The target was a DUF2188 domain-containing protein from an unclassified Devosia.

Target sequence: MTIYRLIPSAPPEDAGWQLALNHGEVVVRAHSTGEARAVAALEEASIRAHGVPPTTTQVVASAFRNEKLYTVKQDDSGAFDDAGPVRVLRGEFLFPVGYEGLKID

Starting binder: SLYSMSLEELFDYAMSLADELGMPDIKEYLKSPEAVAERVGSVEVAKEILIMFIESEKEAIEERNN

The predicted pose of the binder on its target:
């Protein structure tokens, strides 16, 4: 397994942030960069589904799928255990306006 | 296109790509098409996530083959 760091790489004023939430840096244990992005997006959607009744928006606009908004890099620091299941290891996931985020540690 | 596929078809396709790439833990993480949809609260959102995974891993396979 590999440790991936998902890093918001677009500037704060990028128009893409009007359509997707910037959750800051997220750390995922995964087999590949594509898996890391999908796992982060799934966790984002799961947190949203449990926090807020559905609105008119049916499709999740995830910044993690957009390479212009998020860059994925391997974390070679050794700070995270690469043994274990696929999951988000660290991240603070924001909800839409008026809701608290969820911190994973 | 992937957007015309059912949730079950997308899940099965994603699992076949995971097997080809040697990603055994992703199946345990996702469990089933129904579990993904329940976890994210919408079949449409579940399909979008699976399509995202499929598109990314198809590129990885193509790079390996070339």
């Amino acid at each position: 397994m590999t440790i991936y760091r998902l890093i918001p790489s677009a500037p704060p004023e990028d128009a893409g942030w009007q359509l997707a939430l910037n959750h800051g840096e997220v750390v995922v244990r995964a087999h590949s960069t594509g898996e890391a992005r999908a796992v982060a997006a799934l966790e984002e959607a799961s947190i949203r589904a449990h926090g807020v009744p559905p609105t008119t928006t049916q499709v999740v606009a995830s910044a993690f799928r957009n390479e212009k908004l998020y860059t994925v890099k391997q974390d070679d620091s050794g700070a995270f255990d690469d043994a274990g299941p696929v999951r988000v290891l660290r991240g603070e996931f924001l909800f839409p306006v008026g809701y608290e985020g969820l911190k994973i540690d | 296109s992937l957007y015309s596929m059912s949730l079950e078809e997308l899940f099965d396709y994603a699992m076949s790509l995971a097997d080809e790439l040697g990603m055994p833990d992703i199946k345990e993480y996702l469990k089933s098409p129904e579990a993904v949809a329940e976890r994210v609260g919408s079949v449409e959102v579940a399909k979008e996530i699976l399509i995202m995974f499929i598109e990314s891993e198809k590129e990885a396979i193509e790079e390996r083959n070339n």

All structures and binding outcomes here came from a prediction model, and none was measured.

## Round 1

The binder received four replacements: Y29F, L30V, V36M and M52I. Y29 had rested against target V39, L42 and V86, while L30 and V36 grazed target L42. M52 had nestled among target R37, A38, A41, F64 and R65.

The variant was predicted to associate far less readily than the starting design, which remained the current lead. The model could not place it reliably. Branched isoleucine may have fitted poorly where flexible methionine had been, but no replacement was tested separately.

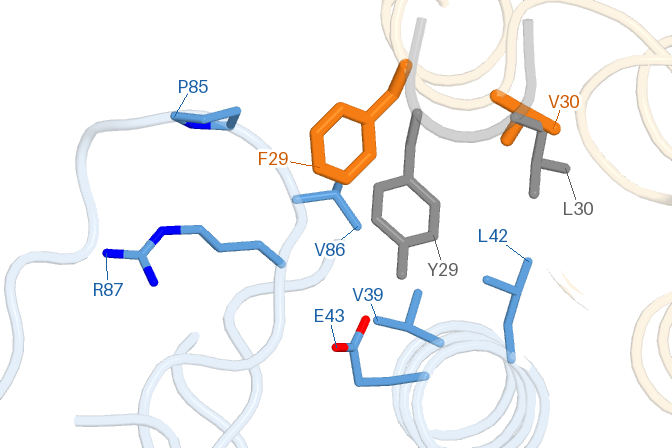
Y29F and L30V overlaid on the earlier pose near target V39, L42 and V86, with old side chains gray, new ones orange and target residues blue. Throughout, dashed lines are the polar contacts of just the one model drawn; the text goes by what most predictions agree on, which may be fewer bonds.

## Round 2

Next came R39H, E44W, F53Y and E57F. Binder R39 had touched target L42, formed a salt bridge with E43 and made a backbone hydrogen bond to S46. F53 had leaned on target E35 and A38, E57 had hydrogen-bonded to target S32 and E35's backbone, and E44 had no steady partner.

With these replacements, the modelled binder held the target much less firmly. Its pose shifted, H39 kept only the backbone bond, and neither W44 nor F57 engaged steadily, although Y53 retained its neighbors. The lost polar links may have contributed.

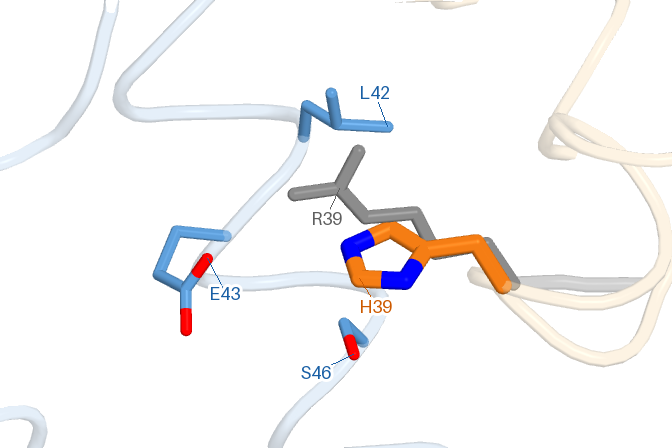
R39H beside target L42, E43 and S46.

## Round 3

This round combined G22L, P24V, E44Q and M52V. Binder G22 had brushed target H31 and P24 had rested on it. E44 had no regular contact, while M52 lay in its niche around target A38 and A41.

Given this set, the binder was predicted to bind far worse, and no dependable pose emerged. Valine may have underfilled the niche, or losing glycine and proline may have distorted the turn into helix 2.

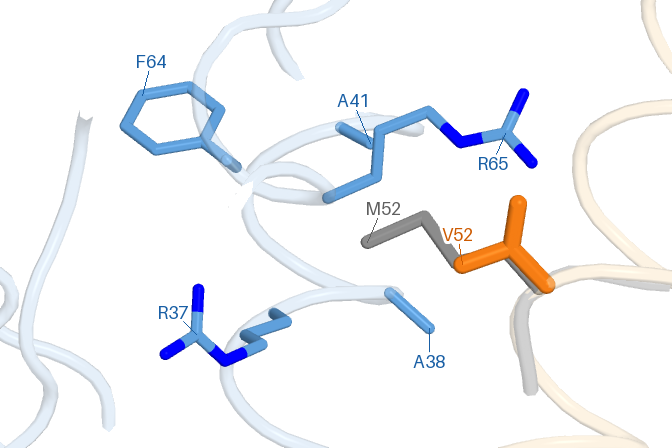
M52V overlaid on the earlier pose among target R37, A38, A41, F64 and R65.

## Round 4

V45I added one carbon to a side chain in binder helix 4 that had touched target V60.

The model expected binding to hold about steady, and the current lead stayed. I45 only skimmed target A45, so the extra bulk apparently found nothing useful to fill.

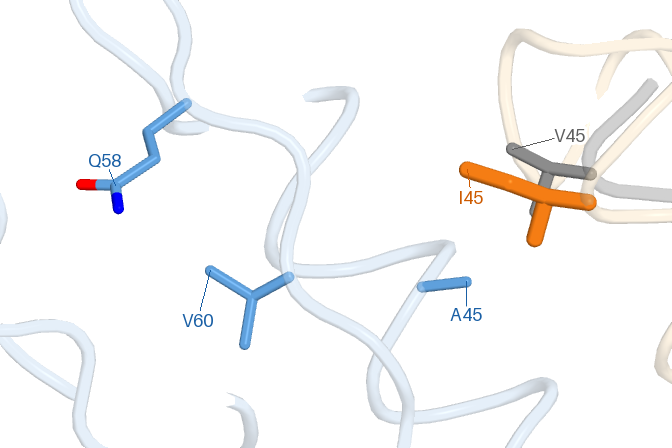
V45I near target A45, Q58 and V60.

## Round 5

V45I returned alongside D25K, V40L and E57R. Binder D25 had contacted target M1, H31 and V86, V40 had met target L42 and A45, and V45 had met target V60. E57 had hydrogen-bonded to target S32 and E35.

The prediction classed this combination as strongly affinity-reducing, with no trustworthy pose. Since V45I alone was tolerated, suspicion fell on the two charge reversals and the larger L40.

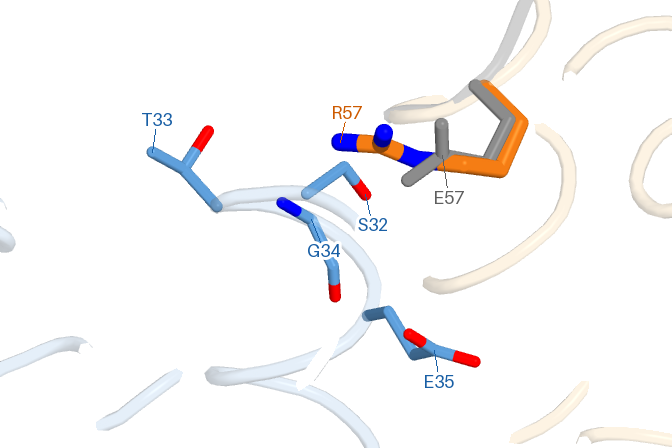
E57R overlaid on the earlier pose near target S32, G34 and E35.

## Round 6

I49G removed a side chain from binder helix 4 that had pressed against target L42.

The variant was predicted to associate far less readily than the current lead, and its position on the target was unresolved. Glycine probably left a hole in the hydrophobic contact and may also have loosened the helix.

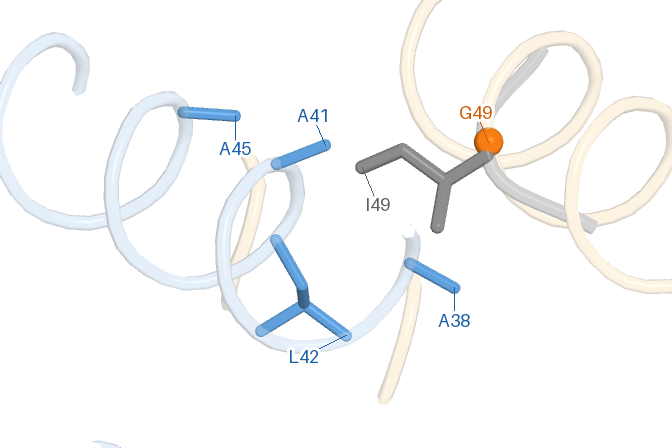
I49G overlaid on the earlier pose beside target A38, A41, L42 and A45.

## Round 7

I49N put a polar amide in place of the same binder isoleucine facing target L42.

With I49N, the modelled grip on the target was much weaker, again without a reliable pose. Asparagine offered bulk that glycine lacked, but its amide is costly to bury without hydrogen-bond partners. Together, the two rounds suggested that this site needed a substantial nonpolar side chain.

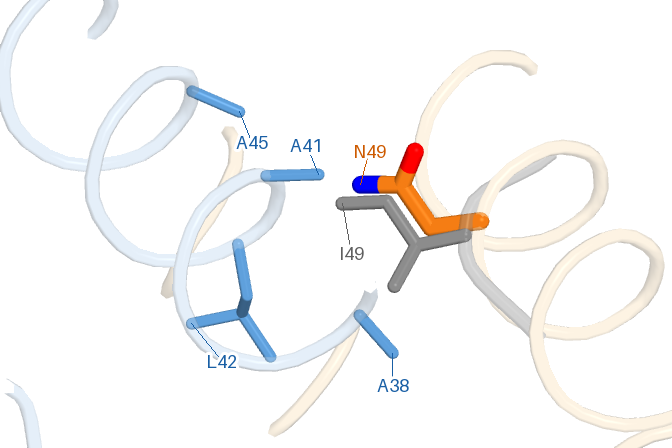
I49N overlaid on the earlier pose beside target A38, A41, L42 and A45.

## Round 8

E44Y placed an aromatic ring in binder helix 4, where glutamate had made no lasting target contact.

Given E44Y, the binder was expected to bind much as before, and the replacement was not kept. Y44 did reach target V59, but this peripheral contact was perhaps too exposed to add much.

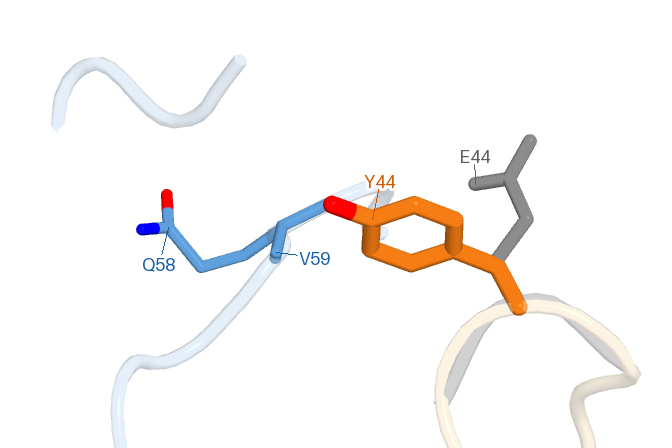
E44Y near target Q58 and V59.

## Round 9

L30N made a position in binder helix 2 polar. The leucine had only grazed target L42.

The model expected little change in binding, and the current lead stood. N30 still grazed L42. Elsewhere, binder F53 gained target V39 and binder S56 engaged target S32 and G34, while binder E57 lost its hydrogen bonds and D25 slipped off target H31. These gains and losses may have balanced.

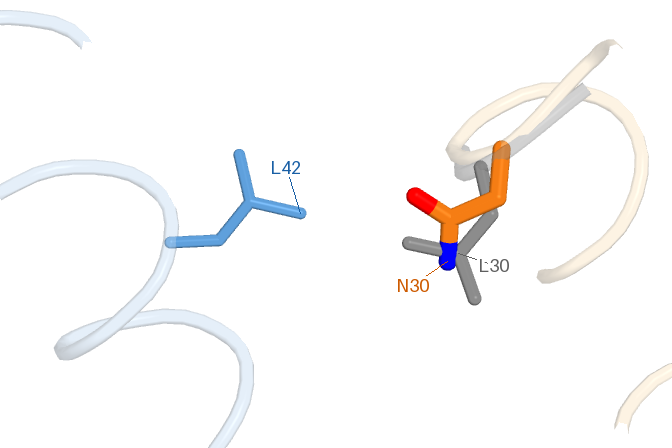
L30N beside target L42.

## Round 10

F53D exchanged a ring in binder helix 4, which had lain against target E35 and A38, for a short acid.

Computationally, F53D fell into the strongly affinity-reducing class, and no credible complex formed. Aspartate removed a broad nonpolar surface and probably brought negative charge too close to target E35.

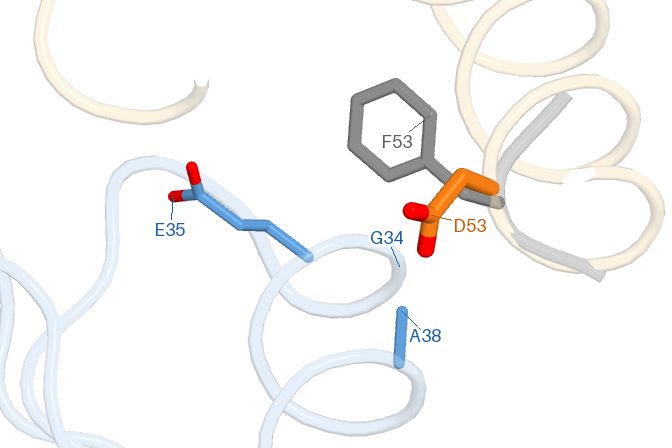
F53D overlaid on the earlier pose near target G34, E35 and A38.

## Round 11

G41F added a large ring to the loop after binder helix 3, where glycine had brushed target A49.

The variant was predicted to associate much less readily and could not be positioned with confidence. The ring may have lacked room, or the turn may have needed backbone angles that glycine adopts most easily.

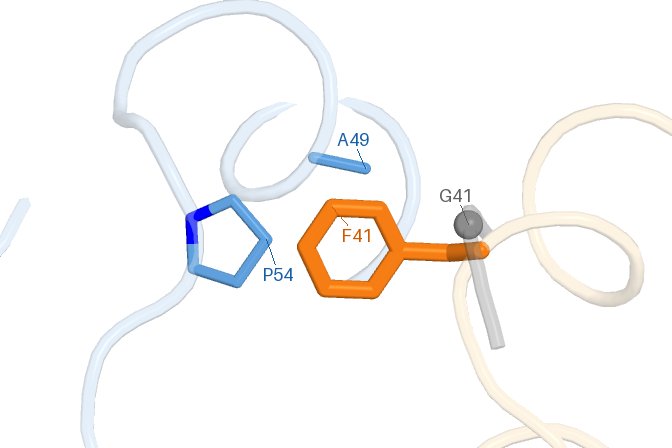
G41F overlaid on the earlier pose near target A49 and P54.

## Round 12

A60R lengthened a side chain late in binder helix 4, where alanine had made no steady target contact.

With A60R, the binder was predicted to hold the target more firmly, and it became the current lead. R60 reached target S32, although binder E57 lost its bond to target E35's backbone. Arginine's reach probably helped, as might its positive charge near that glutamate.

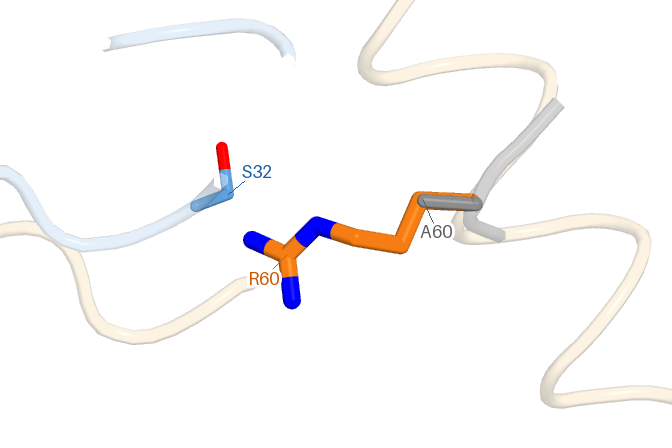
A60R beside target S32.

## Round 13

M52D introduced an acid where binder methionine had contacted target R37, A38, A41 and R65.

Given M52D, the binder was predicted to bind worse, so the current lead stayed. D52 formed a salt bridge with target R65 but lost its other neighbors, and binder Y3 and E55 lost their links to that arginine. Binder I49 picked up target A38. The new charge pair apparently could not repay the lost packing.

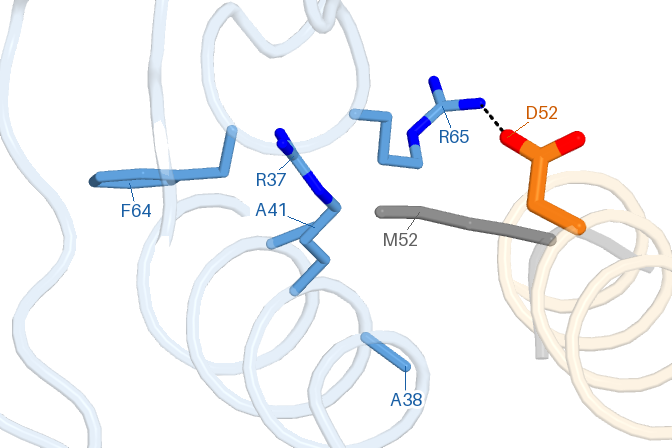
M52D among target R37, A38, A41, F64 and R65.

## Round 14

M23D placed an acid in the loop before binder helix 2, where methionine had rested against target H31 and E35.

The model expected binding to rise, and M23D joined A60R in the current lead. Binder D23 and D25 both formed hydrogen bonds to target H31, and binder V45 gained target P54 and T56. These gains seemingly outweighed a few lost contacts and the like charges of D23 and target E35.

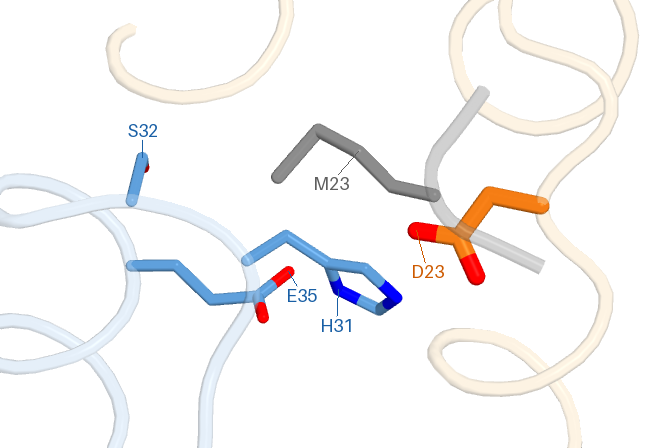
M23D near target H31, S32 and E35.

## Round 15

F53K substituted lysine for the binder ring, which by now covered target E35, A38 and V39.

The predicted effect was a large reduction in affinity. K53 made a salt bridge with E35 but lost A38 and V39, and the binder's hydrogen bonds to target H31 disappeared. As at position 52, complementary charge seemed a poor substitute for nonpolar packing.

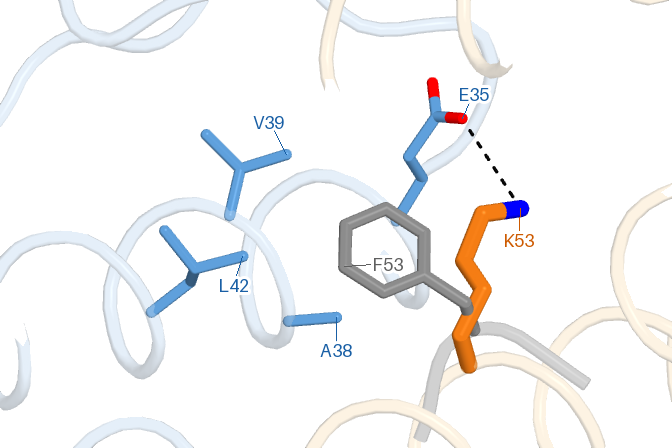
F53K beside target E35, A38, V39 and L42.

## Round 16

This variant carried D23L, L30R, V40P and F53L. Binder D23 had hydrogen-bonded to target H31, L30 had skimmed target L42, V40 had touched target L42 and A45, and F53 had covered target E35, A38 and V39.

It was predicted to associate far less readily than the current lead, and no convincing pose appeared. Leucine could not replace D23's hydrogen bond, proline may have disrupted helix 3, and L53 offered less surface, but their effects could not be separated.

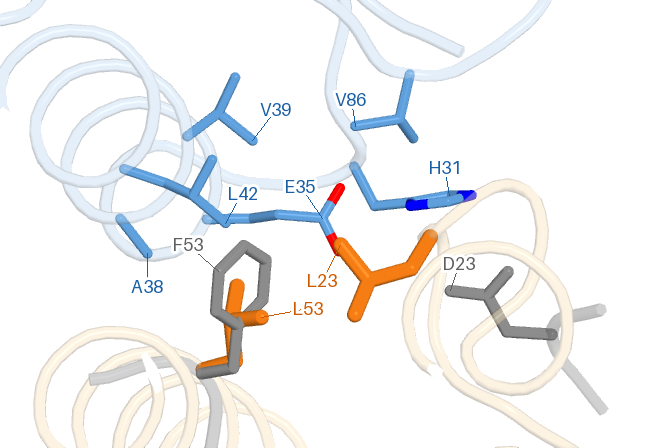
F53L and D23L overlaid on the earlier pose near target H31, E35, A38 and V39.

## Round 17

F53S put a small, uncharged side chain in place of the binder ring over target E35, A38 and V39.

With F53S, the computed hold on the target was far weaker. S53 scarcely reached A38, and binder D23, V40 and V45 also lost contacts. Acidic, basic and neutral replacements had now all fared badly, pointing to the missing ring as the shared cause.

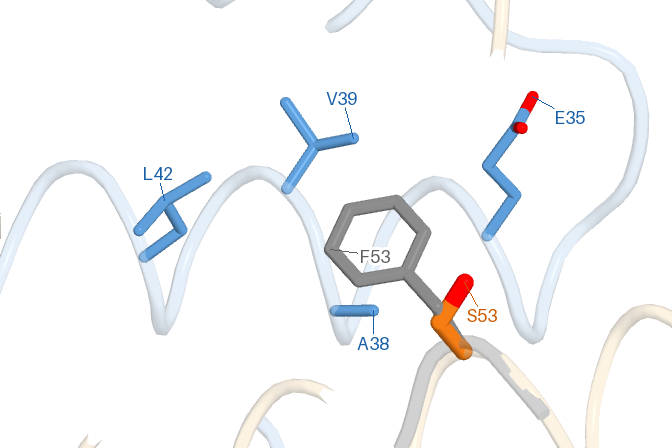
F53S beside target E35, A38, V39 and L42.

## Round 18

F11W, A14L and D19R altered binder helix 1, and R64A altered the end of helix 4. None of the old residues had steadily touched the target.

Given these four, the binder was predicted to bind better and became the current lead. The new residues made no steady target contacts either. However, binder S56 gained hydrogen bonds to target S32 and E35's backbone, and binder E48 reached target V59, while a few other contacts lapsed. The effect was presumably indirect, perhaps through the binder's own packing, and no single replacement could be credited.

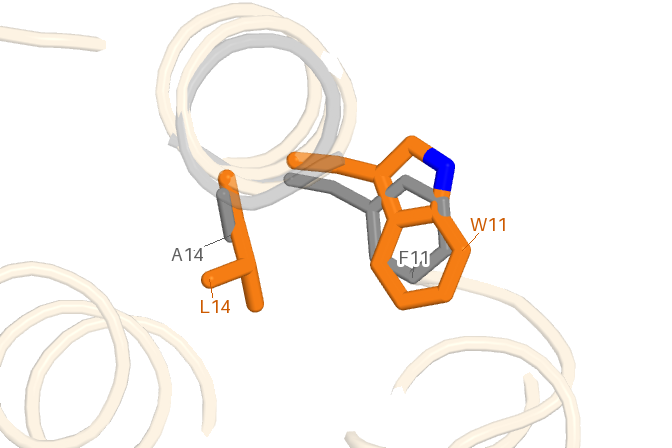
F11W and A14L, with no target residue close enough to draw.

## Round 19

D25S, Y29M, E44Y and S56F came together. Binder D25 had touched target M1 and hydrogen-bonded to H31. Y29 had contacted target V39, V86 and R87 and hydrogen-bonded to E43. E44 had grazed target T56, and S56 had hydrogen-bonded to target S32 and E35.

The model expected binding to fall sharply, and the current lead remained. S25 only brushed H31, M29 kept just V39 and V86, Y44 had no steady partner, and F56 lay against target G34 and R37. Losing hydrogen bonds at several sites was a plausible cause.

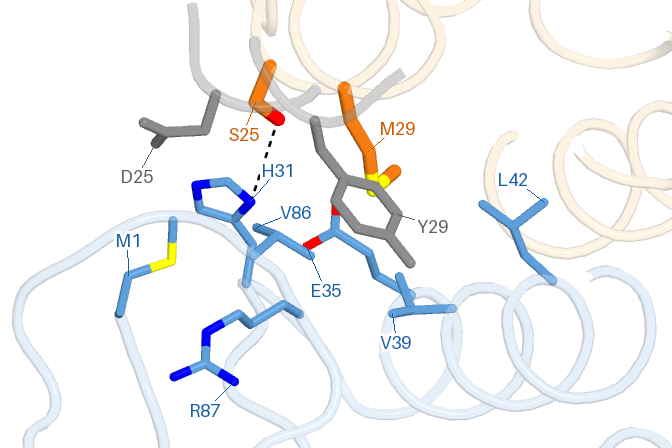
Y29M and D25S near target H31, V39, V86 and R87.

## What this target wants

The best design came from round 18 and carried F11W, A14L, D19R, M23D, A60R and R64A. It was predicted to bind far better than the start, with a confidently modelled interface.

Final binder: SLYSMSLEELWDYLMSLARELGDPDIKEYLKSPEAVAERVGSVEVAKEILIMFIESEKERIEEANN

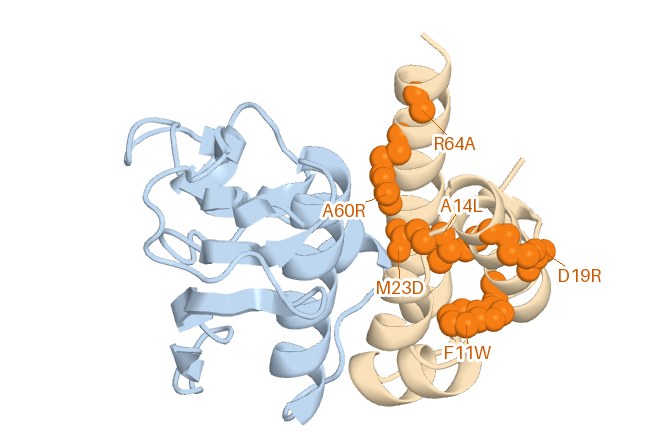
The final complex, with the target pale blue, the binder pale orange and side chains that differ from the start as orange spheres.

The predictions favored a nonpolar center on binder helix 4: isoleucine at 49 against target A41 and L42, methionine at 52 against A38, A41 and R65, and phenylalanine at 53 over E35, A38 and V39.

Around that center, they favored polar side chains. Aspartate at binder position 23 hydrogen-bonded to target H31, and arginine at 60 met target H31 and S32 and, in the final design, paired with E35. Binder D25, Y29 and S56 supplied further hydrogen bonds, and R39 and E48 formed salt bridges with target E43 and R65, respectively, though none of these five was tested alone.

Binder positions 30, 44 and 45 each tolerated a replacement without predicted gain. The predictions argued against a bulky ring at binder G41, and above all against shrinking the central side chains or making them polar, even in exchange for a salt bridge.